User: A histidine sits in a loop of my target, flanked by a proline and a serine, with an arginine close by. The protein is a nitroreductase from an unclassified Mycobacterium, and I have a 90-residue minibinder for it.

Target: MRPTLLKPYNKVIRPIAGRPHSPYALLEHVGRRTGRTYVTPVGAFPYEGGFVIGLSYGADVDWCRNLMASGRAALTWHGRTFSLERPEIIPMSPAVLQAVPSYFRLPARELKQFVWLHPPSA

Starting binder: MFSEEEDFFDVIFGALYLNAAGFDFPPEKILETYEIHKEALRKKGREKELKIVEELEKKYREWVEKGGKNLLKFLDEFEKKFEELKEKYR

In silico complex, binder last:
Amino acid sequence: MRPTLLKPYNKVIRPIAGRPHSPYALLEHVGRRTGRTYVTPVGAFPYEGGFVIGLSYGADVDWCRNLMASGRAALTWHGRTFSLERPEIIPMSPAVLQAVPSYFRLPARELKQFVWLHPPSA
Amino acid sequence: MFSEEEDFFDVIFGALYLNAAGFDFPPEKILETYEIHKEALRKKGREKELKIVEELEKKYREWVEKGGKNLLKFLDEFEKKFEELKEKYR
Repeated sequence: MRPTLLKPYNKVIRPIAGRPHSPYALLEHVGRRTGRTYVTPVGAFPYEGGFVIGLSYGADVDWCRNLMASGRAALTWHGRTFSLERPEIIPMSPAVLQAVPSYFRLPARELKQFVWLHPPSA
Repeated sequence: MFSEEEDFFDVIFGALYLNAAGFDFPPEKILETYEIHKEALRKKGREKELKIVEELEKKYREWVEKGGKNLLKFLDEFEKKFEELKEKYR
């Protein structure tokens, strides 16, 4: 079974998520019903002071719903952990596509939406 | 925050991380990528970075020649080597 850039398999990419040069990050999100913390590997890329995460499975996935409910996230990307807030679903755009590394851009053109996680307010 | 010259090293590591995720980029395609970036660094006079890429390429070639096994372990060693090289050419 092989993952795609658009639909990674969690068990396959979890060992490499969050590493210094990995395109995959570890997203911490709080269950909207359970209150428990979950960690989900995602494709995440710096964007406008925060990060964008591709919605390969649409916005109805649990991690996205959890982010929208809590308004906060922690993301371990390239060996560093970031506190982020105000998740916002945004459409694909040339600016978002430019945030994606060159080797991801062709498959990333298939994505219609991203979650933008903002940096903390000053 | 992450707007600088990441493309050179992101591409070098990116294909290997994708292979760890289950993609099958063959060694010749990966080595082609090293050549493209080495030429770009030479053209820009980026000598320290060129040396780093050359040493990383050598490590990758040696791993391939030995059969290319245990990619996750190799990635740990590759990341460690990169940190050592950044210190060396600092």

How does the binder meet that histidine?

Model: All structures and effects here come from calculations on the interface, not from experiments. The histidine is target H21, and binder F13, Y17, E79 and F82 gather around it. Nearby, binder D76 forms a salt bridge with target R19, while binder L18 lies against target L5, Y24, Y103 and F104.

User: What does F13Y/G14P do?

Model: It is predicted to be deleterious. In helix 1, binder F13 rests on target H21 and G14 grazes target Y103, but the mutant has no reliable placement. Proline may distort the helix, although the tyrosine's added hydroxyl could also contribute.

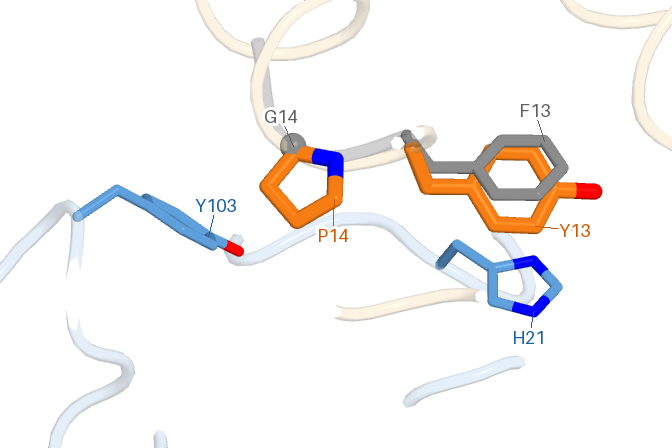
G14P and F13Y near target H21 and Y103, with the mutant overlaid on the earlier pose, old side chains in gray, new ones in orange and target residues in blue. Only one of the repeated predictions is pictured each time, with dashes for its possible hydrogen bonds; the description keeps to bonds found in a majority of the models.

User: And G22S/F23V/F82E?

Model: The prediction is again deleterious, with the binder's position left uncertain. Binder loop residue G22 skims target P3 and V12, F23 covers target T4 and L5, and F82 in helix 4 meets target H21. Removing both rings plausibly costs nonpolar contact, but the edits cannot be judged separately.

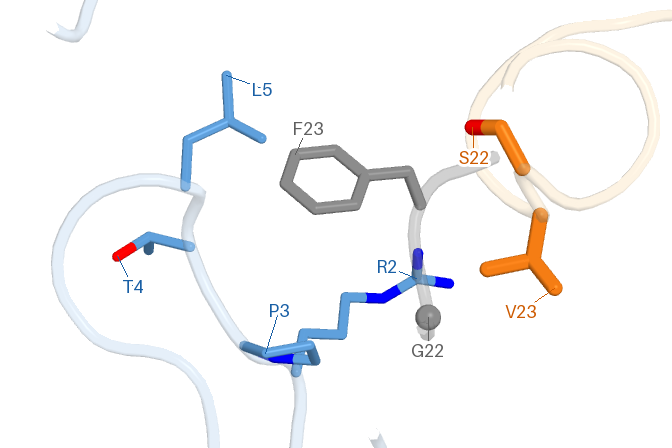
F23V and G22S, overlaid on the earlier pose beside target R2, P3, T4 and L5.

User: What about A21L alone?

Model: That edit is predicted to be deleterious. Binder A21, in helix 1, lightly touches target P3, V12, I13, I16 and Y24. With leucine, no dependable pose emerges, which suggests that this recess, though hydrophobic, is too tight for it.

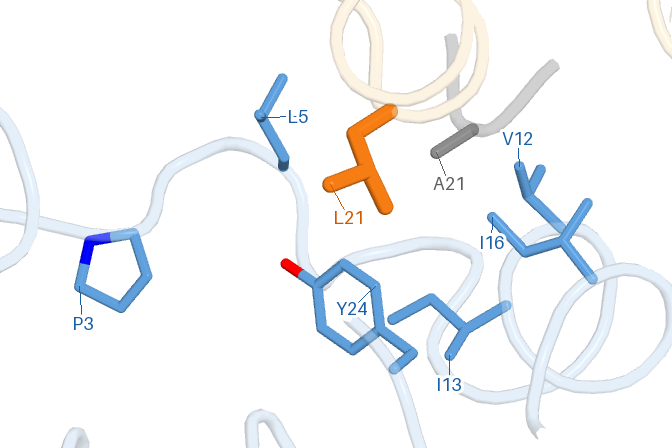
A21L among target P3, L5, V12, I13, I16 and Y24.

User: How does F13Y/F23M fare?

Model: The pair comes out as deleterious in the prediction. It alters the binder rings facing target H21 and target T4 and L5, and the docking becomes uncertain. F13Y has now appeared in two unfavorable mutants, but never alone, so flexible methionine could equally be responsible.

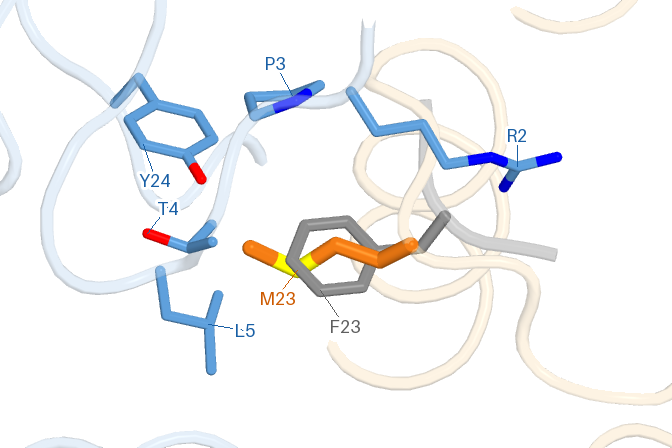
F23M, overlaid on the earlier pose near target R2, P3, T4, L5 and Y24.

User: What happens with F2M/Y17A/F23P?

Model: A deleterious effect is predicted, and the mutant cannot be placed with confidence. Binder F2, near the chain's start, has no lasting target contact, whereas Y17 in helix 1 spans target I16, R19, H21, S22 and P23. Alanine cannot cover that surface, a likely cost alongside losing the F23 ring.

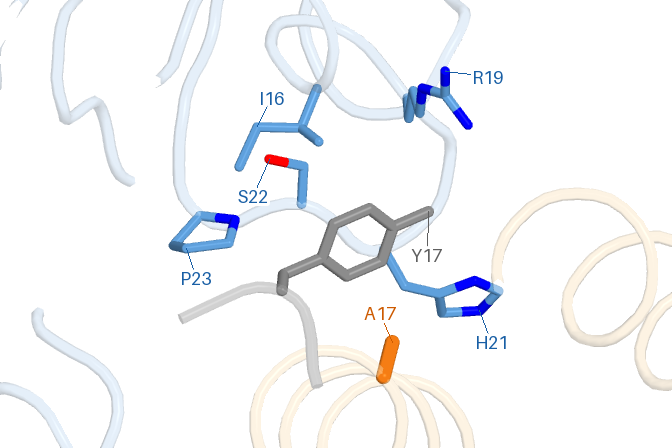
Y17A, overlaid on the earlier pose with target I16, R19, H21, S22 and P23.

User: What if the charge is reversed with D76K?

Model: The reversal is predicted to be deleterious. Binder D76 in helix 4 pairs with target R19, and the lysine mutant lacks a trustworthy pose. Presumably attraction gives way to repulsion between positive charges. The starting binder remains the current lead.

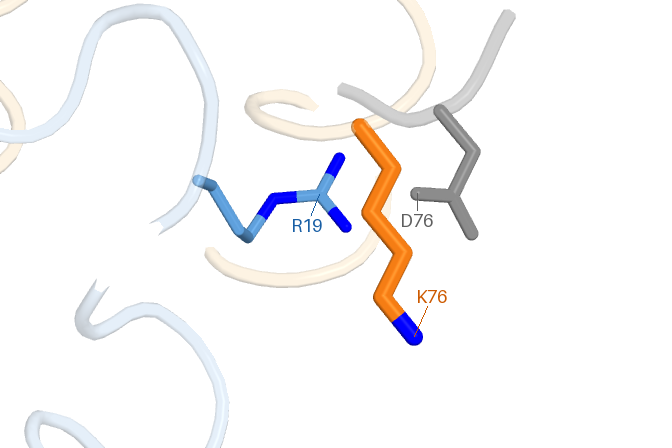
D76K beside target R19.

User: What comes of A15P/A20V/F23Y?

Model: This combination is predicted to be strongly beneficial and becomes the current lead. The binder shifts on the target. In helix 1, P15 meets target Y103 where alanine had no steady partner, and V20 keeps the contact with target I16. Binder Y23 lies against target M1, F104 and P107, whereas phenylalanine faced T4 and L5. These nonpolar contacts may fit better, but no single edit can take the credit.

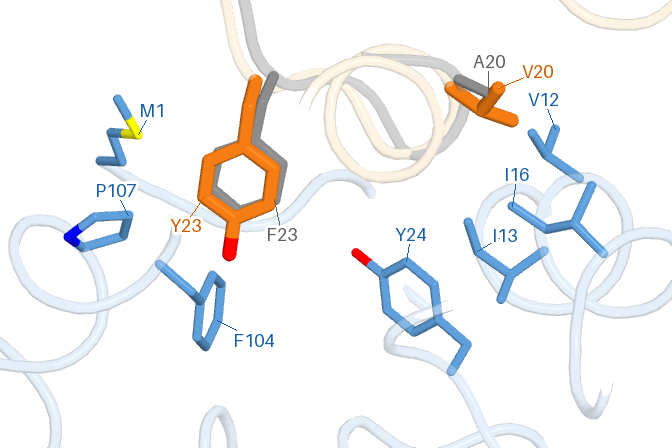
F23Y and A20V, with the old binder overlaid on the new pose, near target M1, V12, I13, I16, Y24, F104 and P107.

User: From there, what does F2W/Y17D/V20F do?

Model: It is predicted to be strongly deleterious, and the pose moves again. In the current lead, binder F2 nestles against target P46, W77 and F82; tryptophan only brushes target S102. Binder D17 gains a salt bridge to target R19 and a hydrogen bond to S22, but gives up tyrosine's contacts with H21 and P23. Binder F20 reaches target I13 and Y24 as well as I16. The new interactions apparently fail to repay the lost aromatic packing.

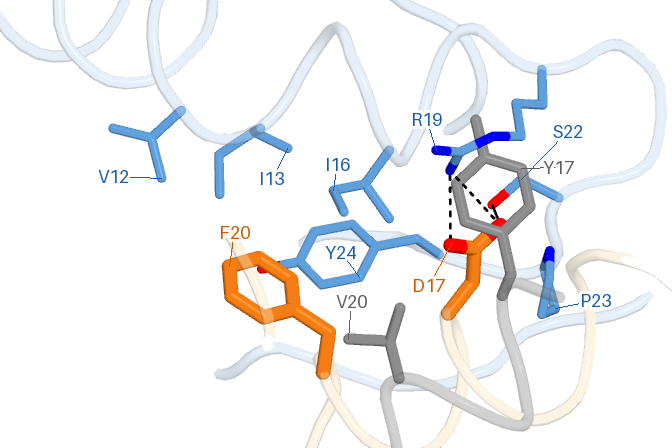
Y17D and V20F with target V12, I13, I16, R19, S22, P23 and Y24.

User: And D10E/A21V/L72A?

Model: The predicted effect is strongly deleterious, with no convincing pose. Binder D10 in helix 1 only skims target P20, H21, H78 and Y103, and L72 in helix 4 grazes target I16. Binder A21 sits against target Y24. Crowding by valine would agree with the A21L result, though the other edits may matter too.

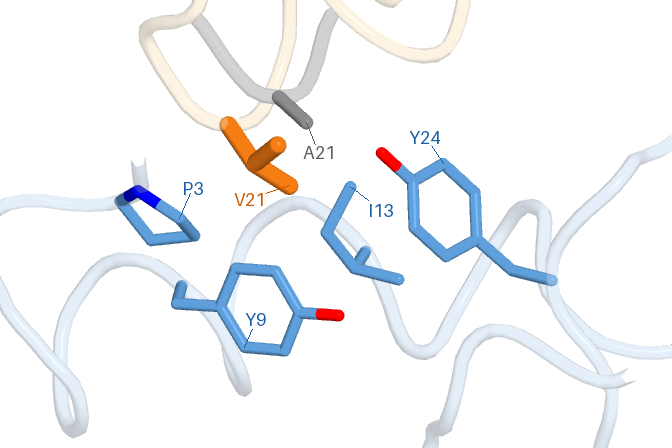
A21V near target P3, Y9, I13 and Y24.

User: What does F8P change?

Model: It is predicted to be beneficial and joins the current lead. Neither side chain at this binder loop position touches the target steadily. Elsewhere, binder E6 gains hydrogen bonds to target S102 and binder D10 gains one to target H21, while binder F2 leaves target P46, W77 and F82. Proline might stiffen the approach to helix 1, but direct contacts do not explain the gain.

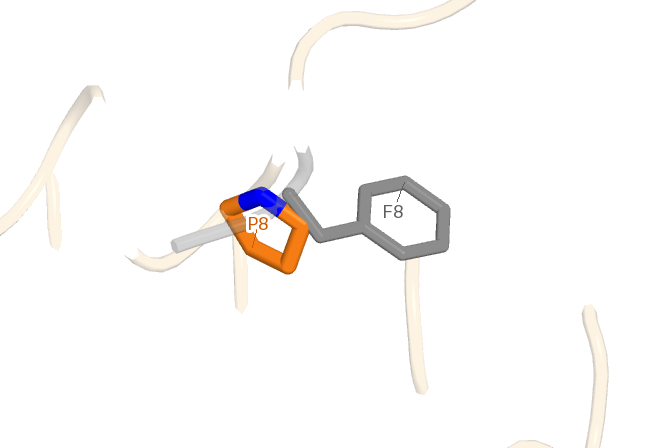
F8P, with no target residue close enough to be drawn.

User: How about G14L?

Model: A strongly deleterious result is predicted. Binder G14 lies just within reach of target H21, P23 and Y103, and leucine presses against P23 and Y103. However, binder L18 loses target P23, binder Y23 loses target F104, and binder E6 loses its hydrogen bond to the target S102 backbone. The added bulk probably keeps neighboring residues from seating closely.

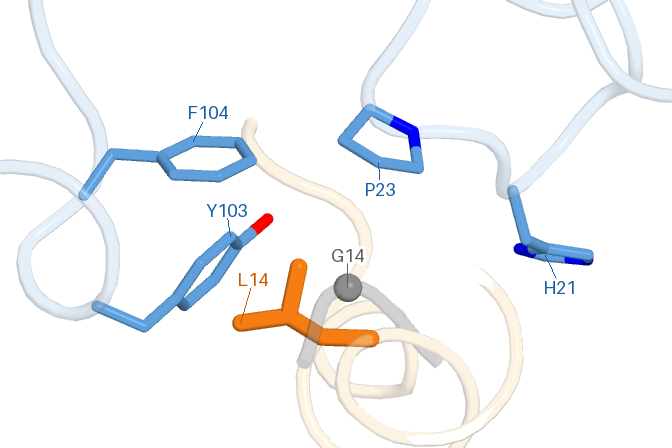
G14L beside target H21, P23, Y103 and F104.

User: What about D10T/L18G?

Model: Together they are predicted to be strongly deleterious. Binder T10 lacks aspartate's hydrogen bond to target H21. Binder L18, in helix 1, fills the space among target P23, Y24, Y103 and F104, whereas glycine only grazes Y24 and F104. Binder F2 and F25 gain some packing, but E6 lets go of target S102. Emptying an aromatic pocket is a likely cost, and glycine may also loosen the helix.

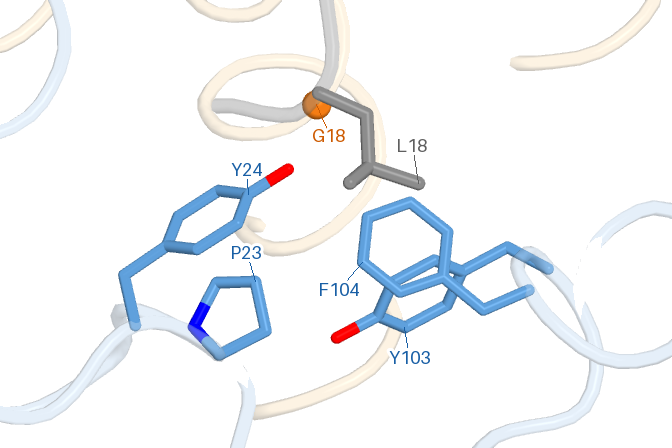
L18G with target P23, Y24, Y103 and F104.

User: How does L18M/F25L/E79A compare?

Model: The prediction makes it strongly deleterious, with no reliable docking. In the current lead, binder L18 occupies that pocket, loop residue F25 brushes target Y103, and E79 in helix 4 forms a salt bridge with target R19. Methionine stays hydrophobic, so the missing charge is a reasonable suspect, though it is not isolated.

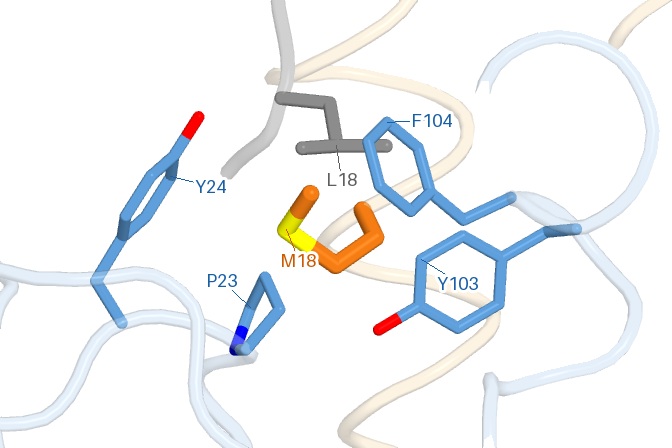
L18M, overlaid on the earlier pose among target P23, Y24, Y103 and F104.

User: What is the effect of Y17H?

Model: This edit is predicted to be strongly deleterious. Binder H17 keeps target I16, S22 and P23 but loses R19 and H21, and a new contact between binder D10 and target H21 does not compensate. The smaller ring seems unable to span the loop, which also fits the mutants carrying alanine or aspartate here.

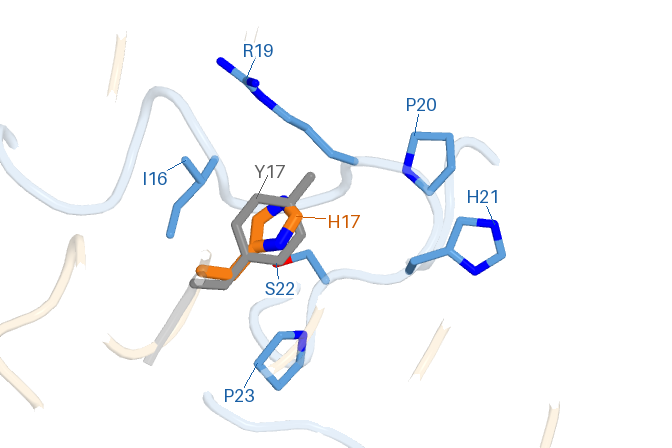
Y17H against target I16, R19, P20, H21, S22 and P23.

User: And L72Q/E79A?

Model: These edits are strongly deleterious by prediction, leaving the pose unresolved. Binder L72 has only a glancing contact with target I16, while E79 pairs with target R19. Both mutants lacking this glutamate fare poorly, which hints that the acid matters. Both with L72 replaced do too, so the cause remains open.

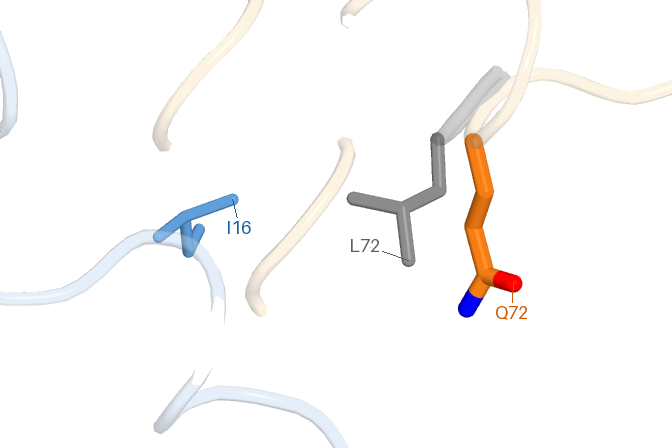
L72Q, overlaid on the earlier pose near target I16.

User: What does L18Y/F82L do?

Model: It is predicted to be beneficial and is carried forward. Binder Y18 retains leucine's partners, target P23, Y24, Y103 and F104, and binder L82 still meets target H21. Binder M1 gains target P119, and binder F2 returns to target P46 and F82. Meanwhile, binder E6 releases target S102 and binder E79 stops resting on target R19. Tyrosine may fill the aromatic pocket better, but its effect cannot be separated from that of F82L.

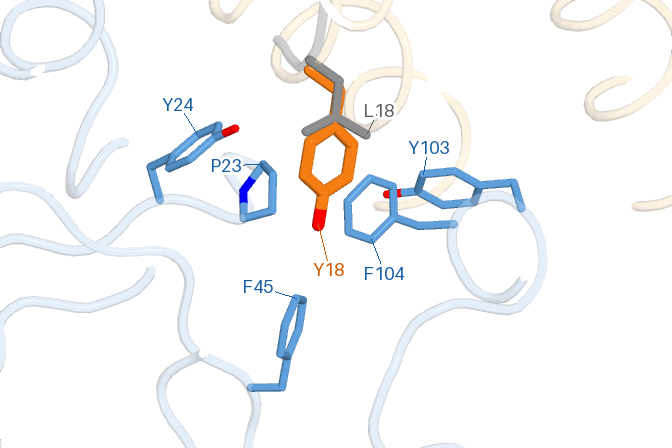
L18Y among target P23, Y24, F45, Y103 and F104.

User: Which design is best overall?

Model: The one carrying F8P/A15P/L18Y/A20V/F23Y/F82L. Its predicted binding is far better than the starting binder's, and its interface is modelled with confidence.

Final binder: MFSEEEDPFDVIFGPLYYNVAGYDFPPEKILETYEIHKEALRKKGREKELKIVEELEKKYREWVEKGGKNLLKFLDEFEKKLEELKEKYR

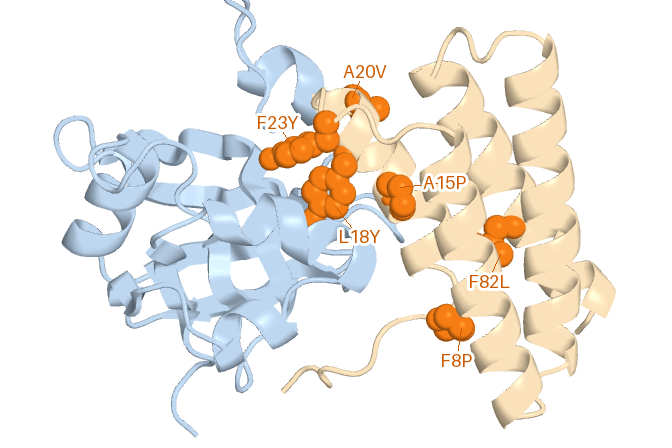
The final complex, with the target in pale blue, the binder in pale orange and side chains that differ from the start as orange spheres.

User: So what does this target want from a binder?

Model: The predictions favor tyrosine at binder position 17, stretching from target I16 across the R19 to P23 loop. Binder F13, E79 and L82 surround target H21, with E79 supplying a hydrogen bond, and an acid at binder 76 complements target R19.

They also favor nonpolar and aromatic coverage around target Y24, Y103 and F104. Binder Y18 sits in this pocket, supported by P15 and Y23, while V20 covers target I16, although these residues all arrive through combined edits. At the edge, binder M1 and F2 meet the patch around target F82, and proline at binder 8 appears to help indirectly.

The predictions argue for keeping binder 14 and 21 small, and against a shorter side chain at 17 or a positive charge at 76. Less certainly, they discourage emptying position 18 or removing the acid at 79.